# Fitting a nanobody to a DUF3630 protein, swap by swap

A phenylalanine sits on a strand of our target, a DUF3630 family protein from Pseudomonadota. It is the lone aromatic residue in a site that mixes leucines, valines and prolines with polar and charged side chains. The structures and outcomes that follow are all computed, and no binding has been measured.

Target sequence: MAKTYLFLKPSELPLSASDLSAESVSPIGAEEVATCLKQALPSLAWSSPTEASGETENGWVEFSQPGEGSTRSLALRCSLRSDYSSLVQSLCDRFGWVAFDQTPMMFQPHRIPTAV

Starting nanobody: DVQLVESGGGLVHPGGSLRLSCAASGRTSSIYVMGWFRQAPGKDREFVAAINWRGGSTYYADSVQGRFTISRDNDKNSVYLQMNSLKPEDTAVYYCAAGSFGFGIKLDVLYEYWGRGTQVTVSS

This is the structural model for those sequences.
Amino acid sequence: MAKTYLFLKPSELPLSASDLSAESVSPIGAEEVATCLKQALPSLAWSSPTEASGETENGWVEFSQPGEGSTRSLALRCSLRSDYSSLVQSLCDRFGWVAFDQTPMMFQPHRIPTAV
Amino acid sequence: DVQLVESGGGLVHPGGSLRLSCAASGRTSSIYVMGWFRQAPGKDREFVAAINWRGGSTYYADSVQGRFTISRDNDKNSVYLQMNSLKPEDTAVYYCAAGSFGFGIKLDVLYEYWGRGTQVTVSS
């Protein structure tokens, strides 16, 4: 079984979960995502410009960008059997992204995750 | 991953009807919500309708409430959008979308999977 995190690039930080809207996020282009992920997780294998996977300290990960015509998010699919919260937080801290899990909790740079 | 294929678009006169279909395949067990967004040339993509995959709750944009009906067929992993009383303002490319998050149903950024779109044109 797998769980999903979705990363978004906020227009302004910090982001309140109640302020989430189409206007509160900016595009995350495929080139930007690839640059960021190659820097943070250089061991990932890229099967396309928008898809990468590999083993990390936290376990297996699969990154992808949904939607062909609009690149506004980055999905991380990963194992239910491991804790990925520290990896997710580190990506948020490093790149200024927010992330949501499926409970849902919101992660954002340099802040404790909060319930949505 | 999940693949979405739309069908049923076309040209109709104002007041007419169309039914859009979207078939999902692949890792569909992770889907929480499926729905439709649309984009007219030069305009932002906007929410149209969505349905909760298990519970069947439906959500509609104000502009289509009462005219459009979303439904699902879990056996075929498909959703349908019945569009009645069509107006020229409904002209757009309609995209099927699916997501695994149970909040922000009307926000396109929370949908992970997207179809390539089907054109709907409402014209005299």
């Amino acid at each position: 079984m797998a769980k999903t995190y979705l990363f978004l690039k906020p227009s302004e930080l910090p982001l309140s979960a109640s302020d989430l809207s189409a206007e509160s996020v900016s595009p995350i282009g495929a080139e930007e995502v690839a640059t960021c992920l190659k820097q943070a997780l250089p061991s990932l294998a890229w099967s396309s410009p928008t898809e990468a996977s590999g083993e990390t300290e936290n376990g297996w990960v699969e990154f992808s960008q949904p939607g062909e015509g609009s690149t506004r998010s980055l999905a991380l699919r990963c194992s239910l059997r491991s804790d990925y919260s520290s990896l997710v937080q580190s990506l948020c801290d490093r790149f200024g992204w927010v992330a949501f899990d499926q409970t849902p909790m919101m992660f954002q740079p340099h802040r404790i995750p909060t319930a949505v | 991953d999940v693949q979405l294929v739309e069908s049923g678009g076309g040209l109709v006169h104002p007041g007419g009807s169309l039914r859009l279909s979207c078939a999902a395949s692949g890792r569909t067990s992770s889907i929480y919500v499926m729905g439709w967004f649309r984009q007219a040339p030069g305009k932002d993509r906007e929410f149209v309708a969505a349905i909760n995959w298990r519970g069947g709750s439906t959500y509609y944009a104000d502009s289509v409430q009462g005219r459009f009906t979303i439904s699902r067929d879990n056996d075929k992993n498909s959703v349908y959008l019945q569009m009645n009383s069509l107006k020229p303002e409904d002209t757009a490319v309609y995209y099927c979308a699916a997501g695994s998050f149970g909040f922000g149903i009307k926000l396109d950024v929370l949908y992970e999977y997207w179809g390539r779109g089907t054109q709907v044109t409402v014209s005299s």

The nanobody starts out leaning mostly on its third binding loop, CDR3. Its Phe101 and Phe103 meet that target phenylalanine, Phe100, while its Leu107 and Val109 lie against target Leu20 and Leu8, respectively. A script picks the swaps, and each mutant is compared with the reference, the best design so far. Swaps are always in the binder, and numbering runs sequentially along each chain, without an antibody scheme.

## 1. What does Glu112Leu do?

Prediction: The swap is neutral. Binder Glu112 only grazes the target, whereas leucine rests against target Leu6 and Pro66. Losses elsewhere, including the salt bridge from binder Asp108 to target Arg72, may cancel the gain. The starting design remains the reference.

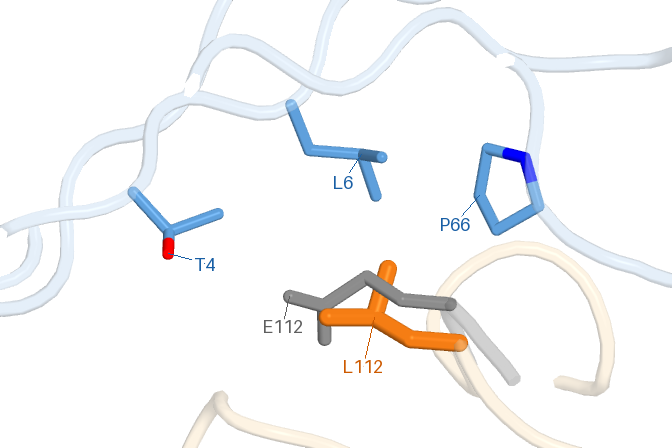
Glu112Leu, with the old side chain in gray, the new one in orange, and target Thr4, Leu6 and Pro66 in blue. Here and below, any dashes link polar atoms that lie close in one sampled model; the text goes by what most predictions agree on, which may be fewer bonds.

## 2. How does Phe101Leu/Glu112Gln fare?

Prediction: It ranks level with the reference, which stays. Leu101 keeps the phenylalanine's contacts with target Leu6, Phe100 and Gln102 but gives up Thr4 and Asp101, while Gln112 settles against target Leu6 and Pro66. A smaller hydrophobic residue seems tolerable at 101, at least in this pairing.

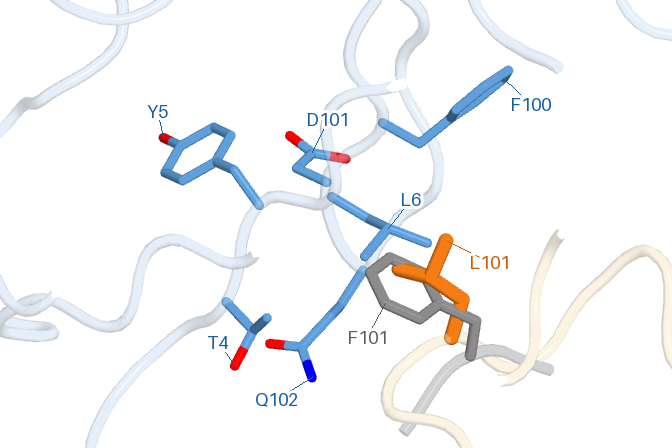
Phe101Leu beside target Thr4, Leu6, Phe100, Asp101 and Gln102.

## 3. What about Phe101Tyr/Glu112Pro?

Prediction: This mutant is a poorer predicted binder. Tyr101 still meets target Leu6 and Phe100 and adds a hydrogen bond to the latter's backbone, but binder Ser100 stops hydrogen bonding to target Gln102. Pro112, like the glutamate, hardly reaches the target. Proline may constrain the loop awkwardly, though neither swap is isolated here.

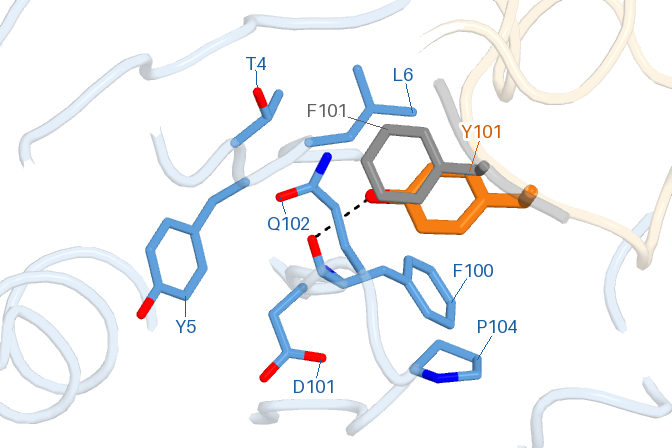
Phe101Tyr among target Leu6, Phe100, Gln102 and Pro104.

## 4. Where does Phe103Leu/Glu112Pro rank?

Prediction: Far lower. Binder Phe103 normally lies against target Phe100, Pro104 and Val116. The mutant cannot be placed reliably on the target, so there are no new contacts to interpret. The lost ring, the proline or both could be responsible.

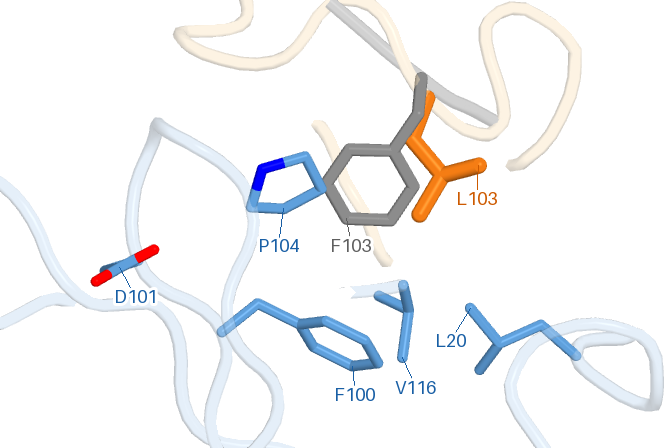
Phe103Leu with target Leu20, Phe100, Pro104 and Val116.

## 5. What comes of Leu107Glu/Val109Glu?

Prediction: The pair is strongly deleterious. Glu109 retains valine's contacts with target Leu8 and Arg72 and even forms a salt bridge with the arginine, but Glu107 largely lets go of target Leu20 and Ser21. Stripping water from carboxylates beside hydrophobic residues plausibly costs more than the salt bridge returns.

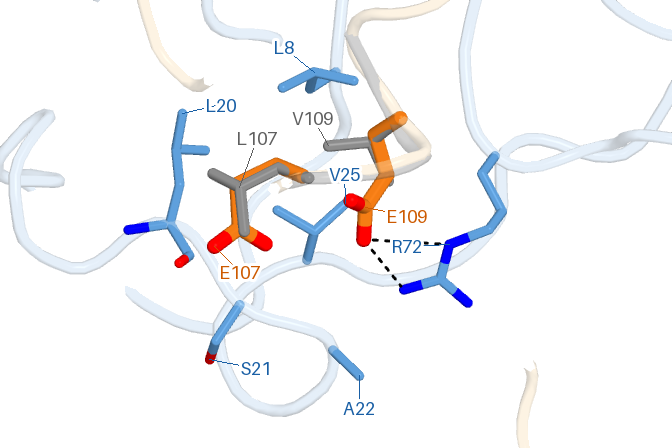
Leu107Glu/Val109Glu near target Leu8, Leu20, Ser21, Val25 and Arg72.

## 6. How does Val109Tyr compare?

Prediction: It ranks higher and becomes the reference. Valine touches target Leu8 and Arg72; tyrosine also reaches Ser21 and Val25 and hydrogen bonds to the Ser21 backbone. The larger side chain appears to fill space that valine leaves empty. Elsewhere, binder Asp1 gains a salt bridge with target Arg77.

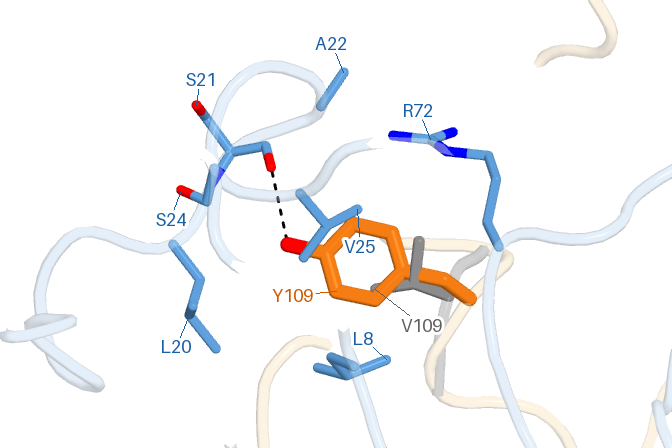
Val109Tyr among target Leu8, Ser21, Val25 and Arg72.

## 7. What happens with Phe101Ser/Tyr109Ser?

Prediction: The result is a much poorer predicted binder. Ser101 loses the ring's packing against target Leu6, Phe100, Asp101 and Gln102. Ser109 keeps target Leu8 and hydrogen bonds to the Arg72 backbone, but no longer reaches Ser21 or Val25. Removing so much packing surface is the likely cause, although the swaps' shares are unknown.

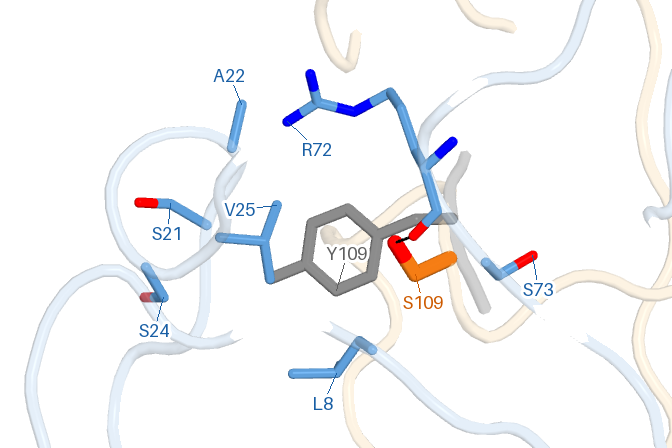
Tyr109Ser with target Leu8, Ser21, Val25 and Arg72.

## 8. What is the effect of Ser100Gly/Tyr109Arg?

Prediction: The mutant ranks far lower. The nanobody adopts a different pose, and Gly100 lacks serine's hydrogen bond to target Gln102. Arg109 abandons the tyrosine's contacts and hydrogen bonds to the backbone of target Ala17 and Leu20. A positive charge may be unwelcome beside target Arg72, and glycine may also loosen the loop.

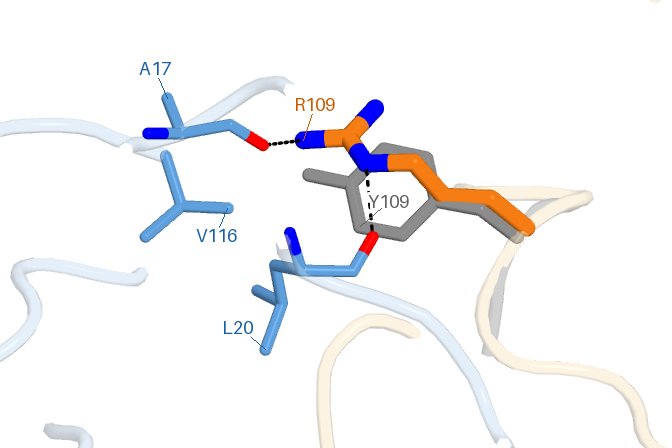
Tyr109Arg near target Ala17, Leu20 and Val116, with the old binder overlaid on the new pose.

## 9. How does Ser29Ala/Tyr109Phe do?

Prediction: The pair is neutral, so the reference keeps Ser29 and Tyr109. Binder position 29, in CDR1, has little contact with either side chain. Phe109 covers the same target residues as tyrosine without the hydrogen bond to target Ser21, suggesting that the ring matters more than the hydroxyl.

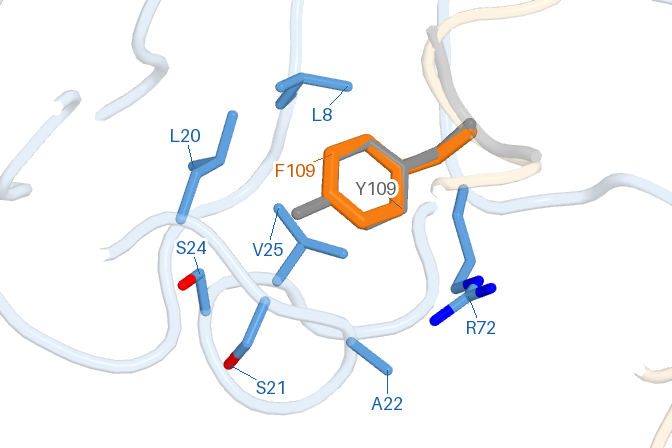
Tyr109Phe beside target Leu8, Ser21, Val25 and Arg72.

## 10. What does Phe103Val change?

Prediction: This swap is deleterious. The phenylalanine spans target Leu20, Phe100, Pro104 and Val116, and valine retains only Phe100. Being hydrophobic is apparently not enough here, as the side chain also has to reach across the patch.

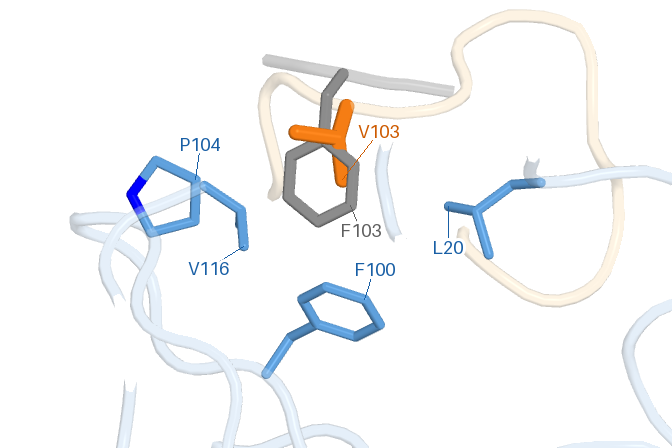
Phe103Val facing target Leu20, Phe100, Pro104 and Val116.

## 11. Where does Leu107Lys land?

Prediction: It ranks far below the reference. Lysine stays against target Leu20 but loses Ser21, and the salt bridge between binder Asp108 and target Arg72 disappears. A charge probably suits this leucine-facing position badly, which would also fit the earlier mutant containing Glu107.

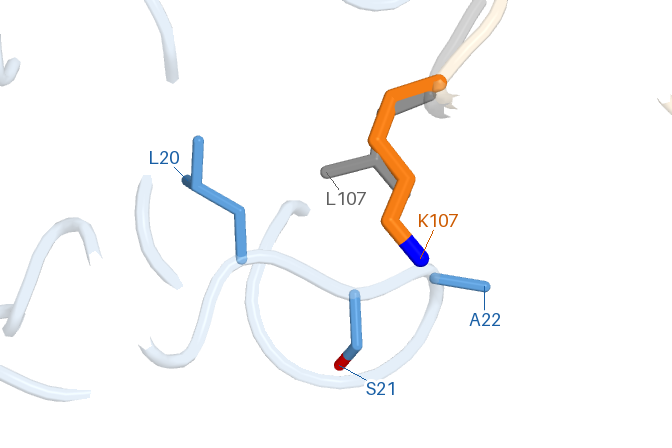
Leu107Lys next to target Leu20, Ser21 and Ala22.

## 12. What about Ser100Asn/Leu107Phe?

Prediction: Together they make a poorer predicted binder. Phe107 keeps target Leu20 and Ser21 and adds Ala22, while Asn100 touches target Gln102 without serine's hydrogen bond. Either the missing bond or the bulkier ring could be at fault, so touching more residues is no guarantee of a gain.

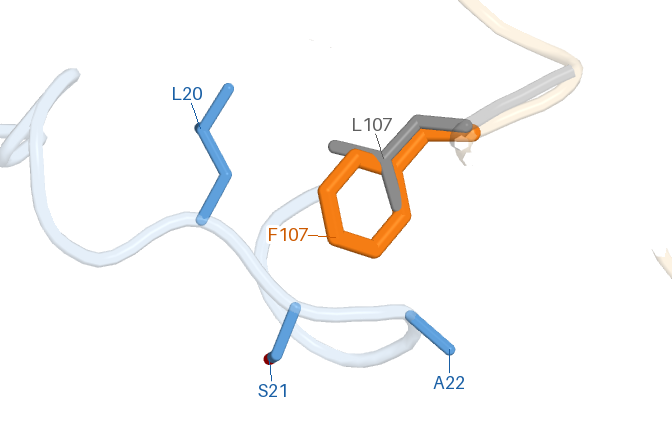
Leu107Phe alongside target Leu20, Ser21 and Ala22.

## 13. How does Tyr111Glu fare?

Prediction: The swap is strongly deleterious. Binder Tyr111 merely brushes target Pro66, yet the mutant has no dependable placement on the target. Direct contacts do not explain this. The tyrosine may support the shape of CDR3 from within the nanobody.

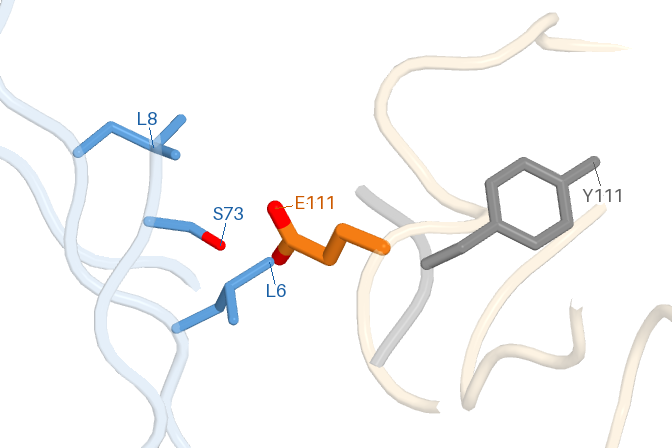
Tyr111Glu overlaid on the earlier design's pose, with target Leu6, Leu8 and Ser73.

## 14. What does Arg27Leu do?

Prediction: The mutant is a better predicted binder and takes over as the reference, carrying Tyr109 along. In the outgoing reference, Arg27 of CDR1 only skims target Met1, and leucine makes no lasting contact, so local packing offers no explanation. The effect may be indirect: binder Ser30 gains a hydrogen bond to target Gln102, and binder Phe101 picks up target Pro104.

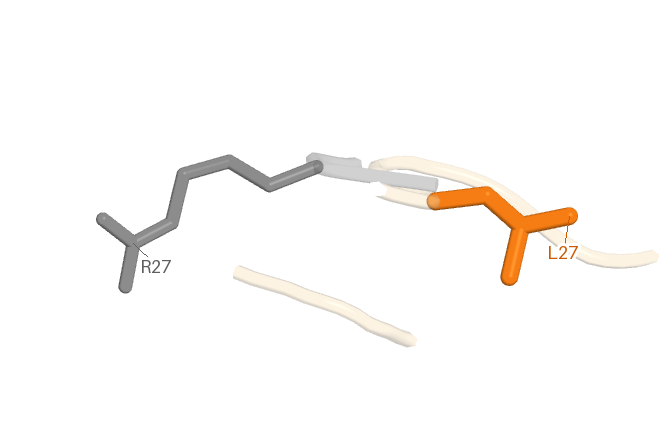
Arg27Leu, with the old binder overlaid on the new pose and no target residue near enough to draw.

## 15. What comes of Phe101Tyr/Glu112Leu?

Prediction: The pair is beneficial, and both swaps join the reference. Tyr101 keeps target Phe100 and Pro104, leaves Leu6, and hydrogen bonds to the backbone of Phe100 and Asp101. Leu112 covers target Thr4 and Gln102 as well as Leu6, which the glutamate already meets.

Glu112Leu alone is neutral in the starting design, and Phe101Tyr ranks lower when paired with proline. Tyrosine and leucine may complement each other, but the background has changed too, so neither can take the credit.

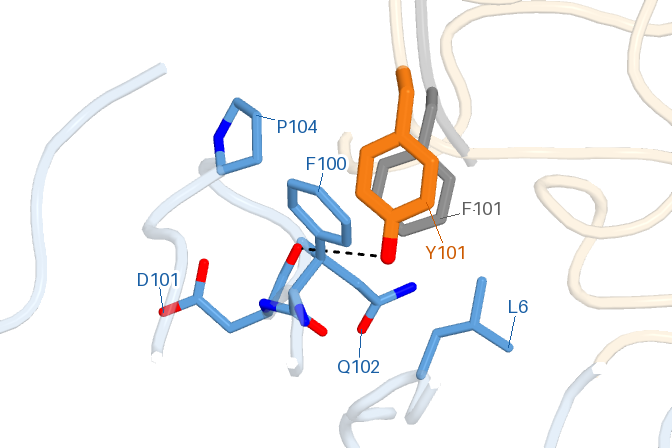
Phe101Tyr with target Leu6, Phe100, Asp101, Gln102 and Pro104.

## 16. How does Ser100Asp compare?

Prediction: Its rank is essentially unchanged, and Ser100 stays. Aspartate both touches and hydrogen bonds to target Gln102, as serine does. Preserving that interaction may be why the added charge is tolerated.

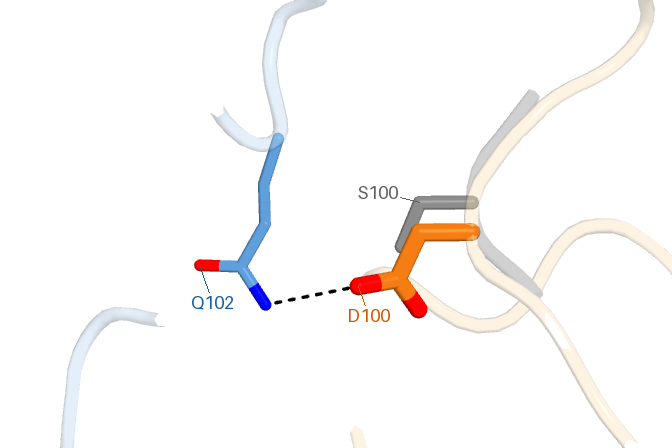
Ser100Asp beside target Gln102.

## 17. What happens with Tyr101His/Leu110Phe?

Prediction: This mutant ranks lower. His101 preserves the hydrogen bonds to the target backbone but loses Pro104, and Phe110 adds target Leu6 and Phe100 to leucine's contact with Leu20. Farther off, binder Asp1 and Ser30 lose their links to target Arg77 and Gln102, respectively. Those losses may outweigh the added packing, though either swap could cause them.

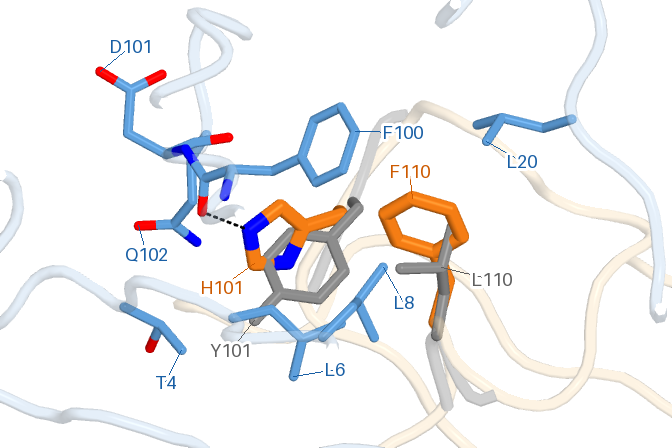
Tyr101His/Leu110Phe near target Leu6, Leu20, Phe100 and Asp101, with the old binder overlaid on the new pose.

## 18. What is the effect of Tyr101Gln?

Prediction: The swap is deleterious. Glutamine can form hydrogen bonds, yet here it finds no stable partner on the target, forfeiting tyrosine's packing and backbone bonds around target Phe100. A flexible polar chain seems a poor substitute for a ring that packs while holding its hydroxyl in place.

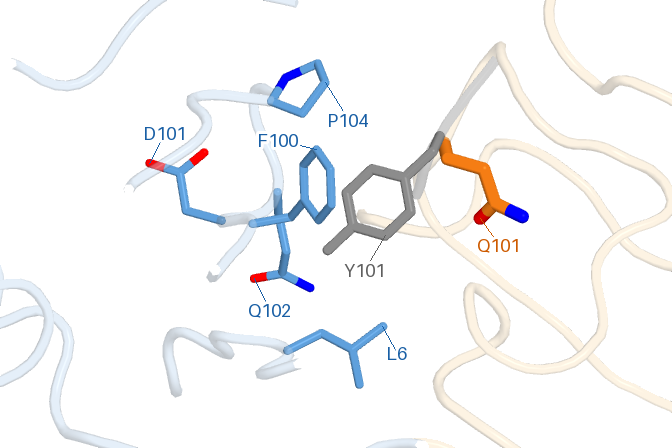
Tyr101Gln among target Leu6, Phe100, Asp101, Gln102 and Pro104.

## The final design and what the target wants

The best design is mutant 15, which carries Arg27Leu/Phe101Tyr/Val109Tyr/Glu112Leu. It is a far better predicted binder than the start, and its interface is modelled with confidence.

Final sequence: DVQLVESGGGLVHPGGSLRLSCAASGLTSSIYVMGWFRQAPGKDREFVAAINWRGGSTYYADSVQGRFTISRDNDKNSVYLQMNSLKPEDTAVYYCAAGSYGFGIKLDYLYLYWGRGTQVTVSS

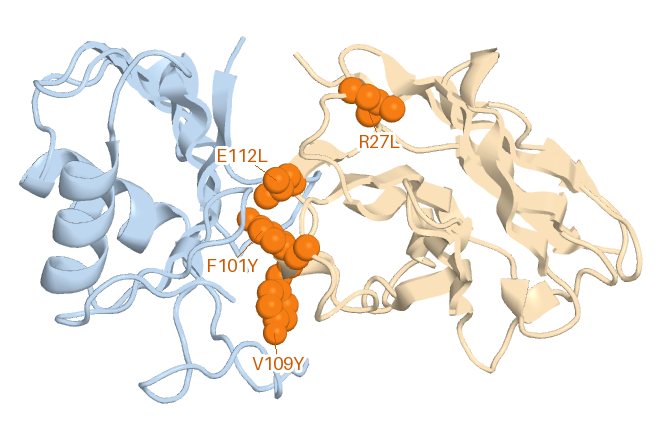
The final complex, with the target in pale blue, the binder in pale orange and the side chains that differ from the start as orange spheres.

The predictions favor a CDR3 that lays large, uncharged side chains across the target's hydrophobic residues. At binder position 109 they favor an aromatic ring, tyrosine or phenylalanine, among target Leu8, Ser21, Val25 and Arg72. Position 103 does best with phenylalanine spanning target Leu20, Phe100 and Val116, and 107 with leucine against target Leu20 and Ser21. Position 101 appears to need a side chain that packs against target Phe100. The best combination puts tyrosine there, bonded to the target backbone, with leucine at 112 over target Leu6.

Around this core, the predictions accept serine or aspartate at binder position 100, each hydrogen bonding to target Gln102. They also prefer leucine to arginine at 27 and tyrosine to glutamate at 111, although neither position makes much direct contact.

The clearest things to avoid are lysine at 107, glutamate at 111, valine at 103 and glutamine at 101. Mutants with proline at 112, or with serine or a charged residue at 109, also rank lower, but those swaps appear only alongside others, so their individual costs are uncertain.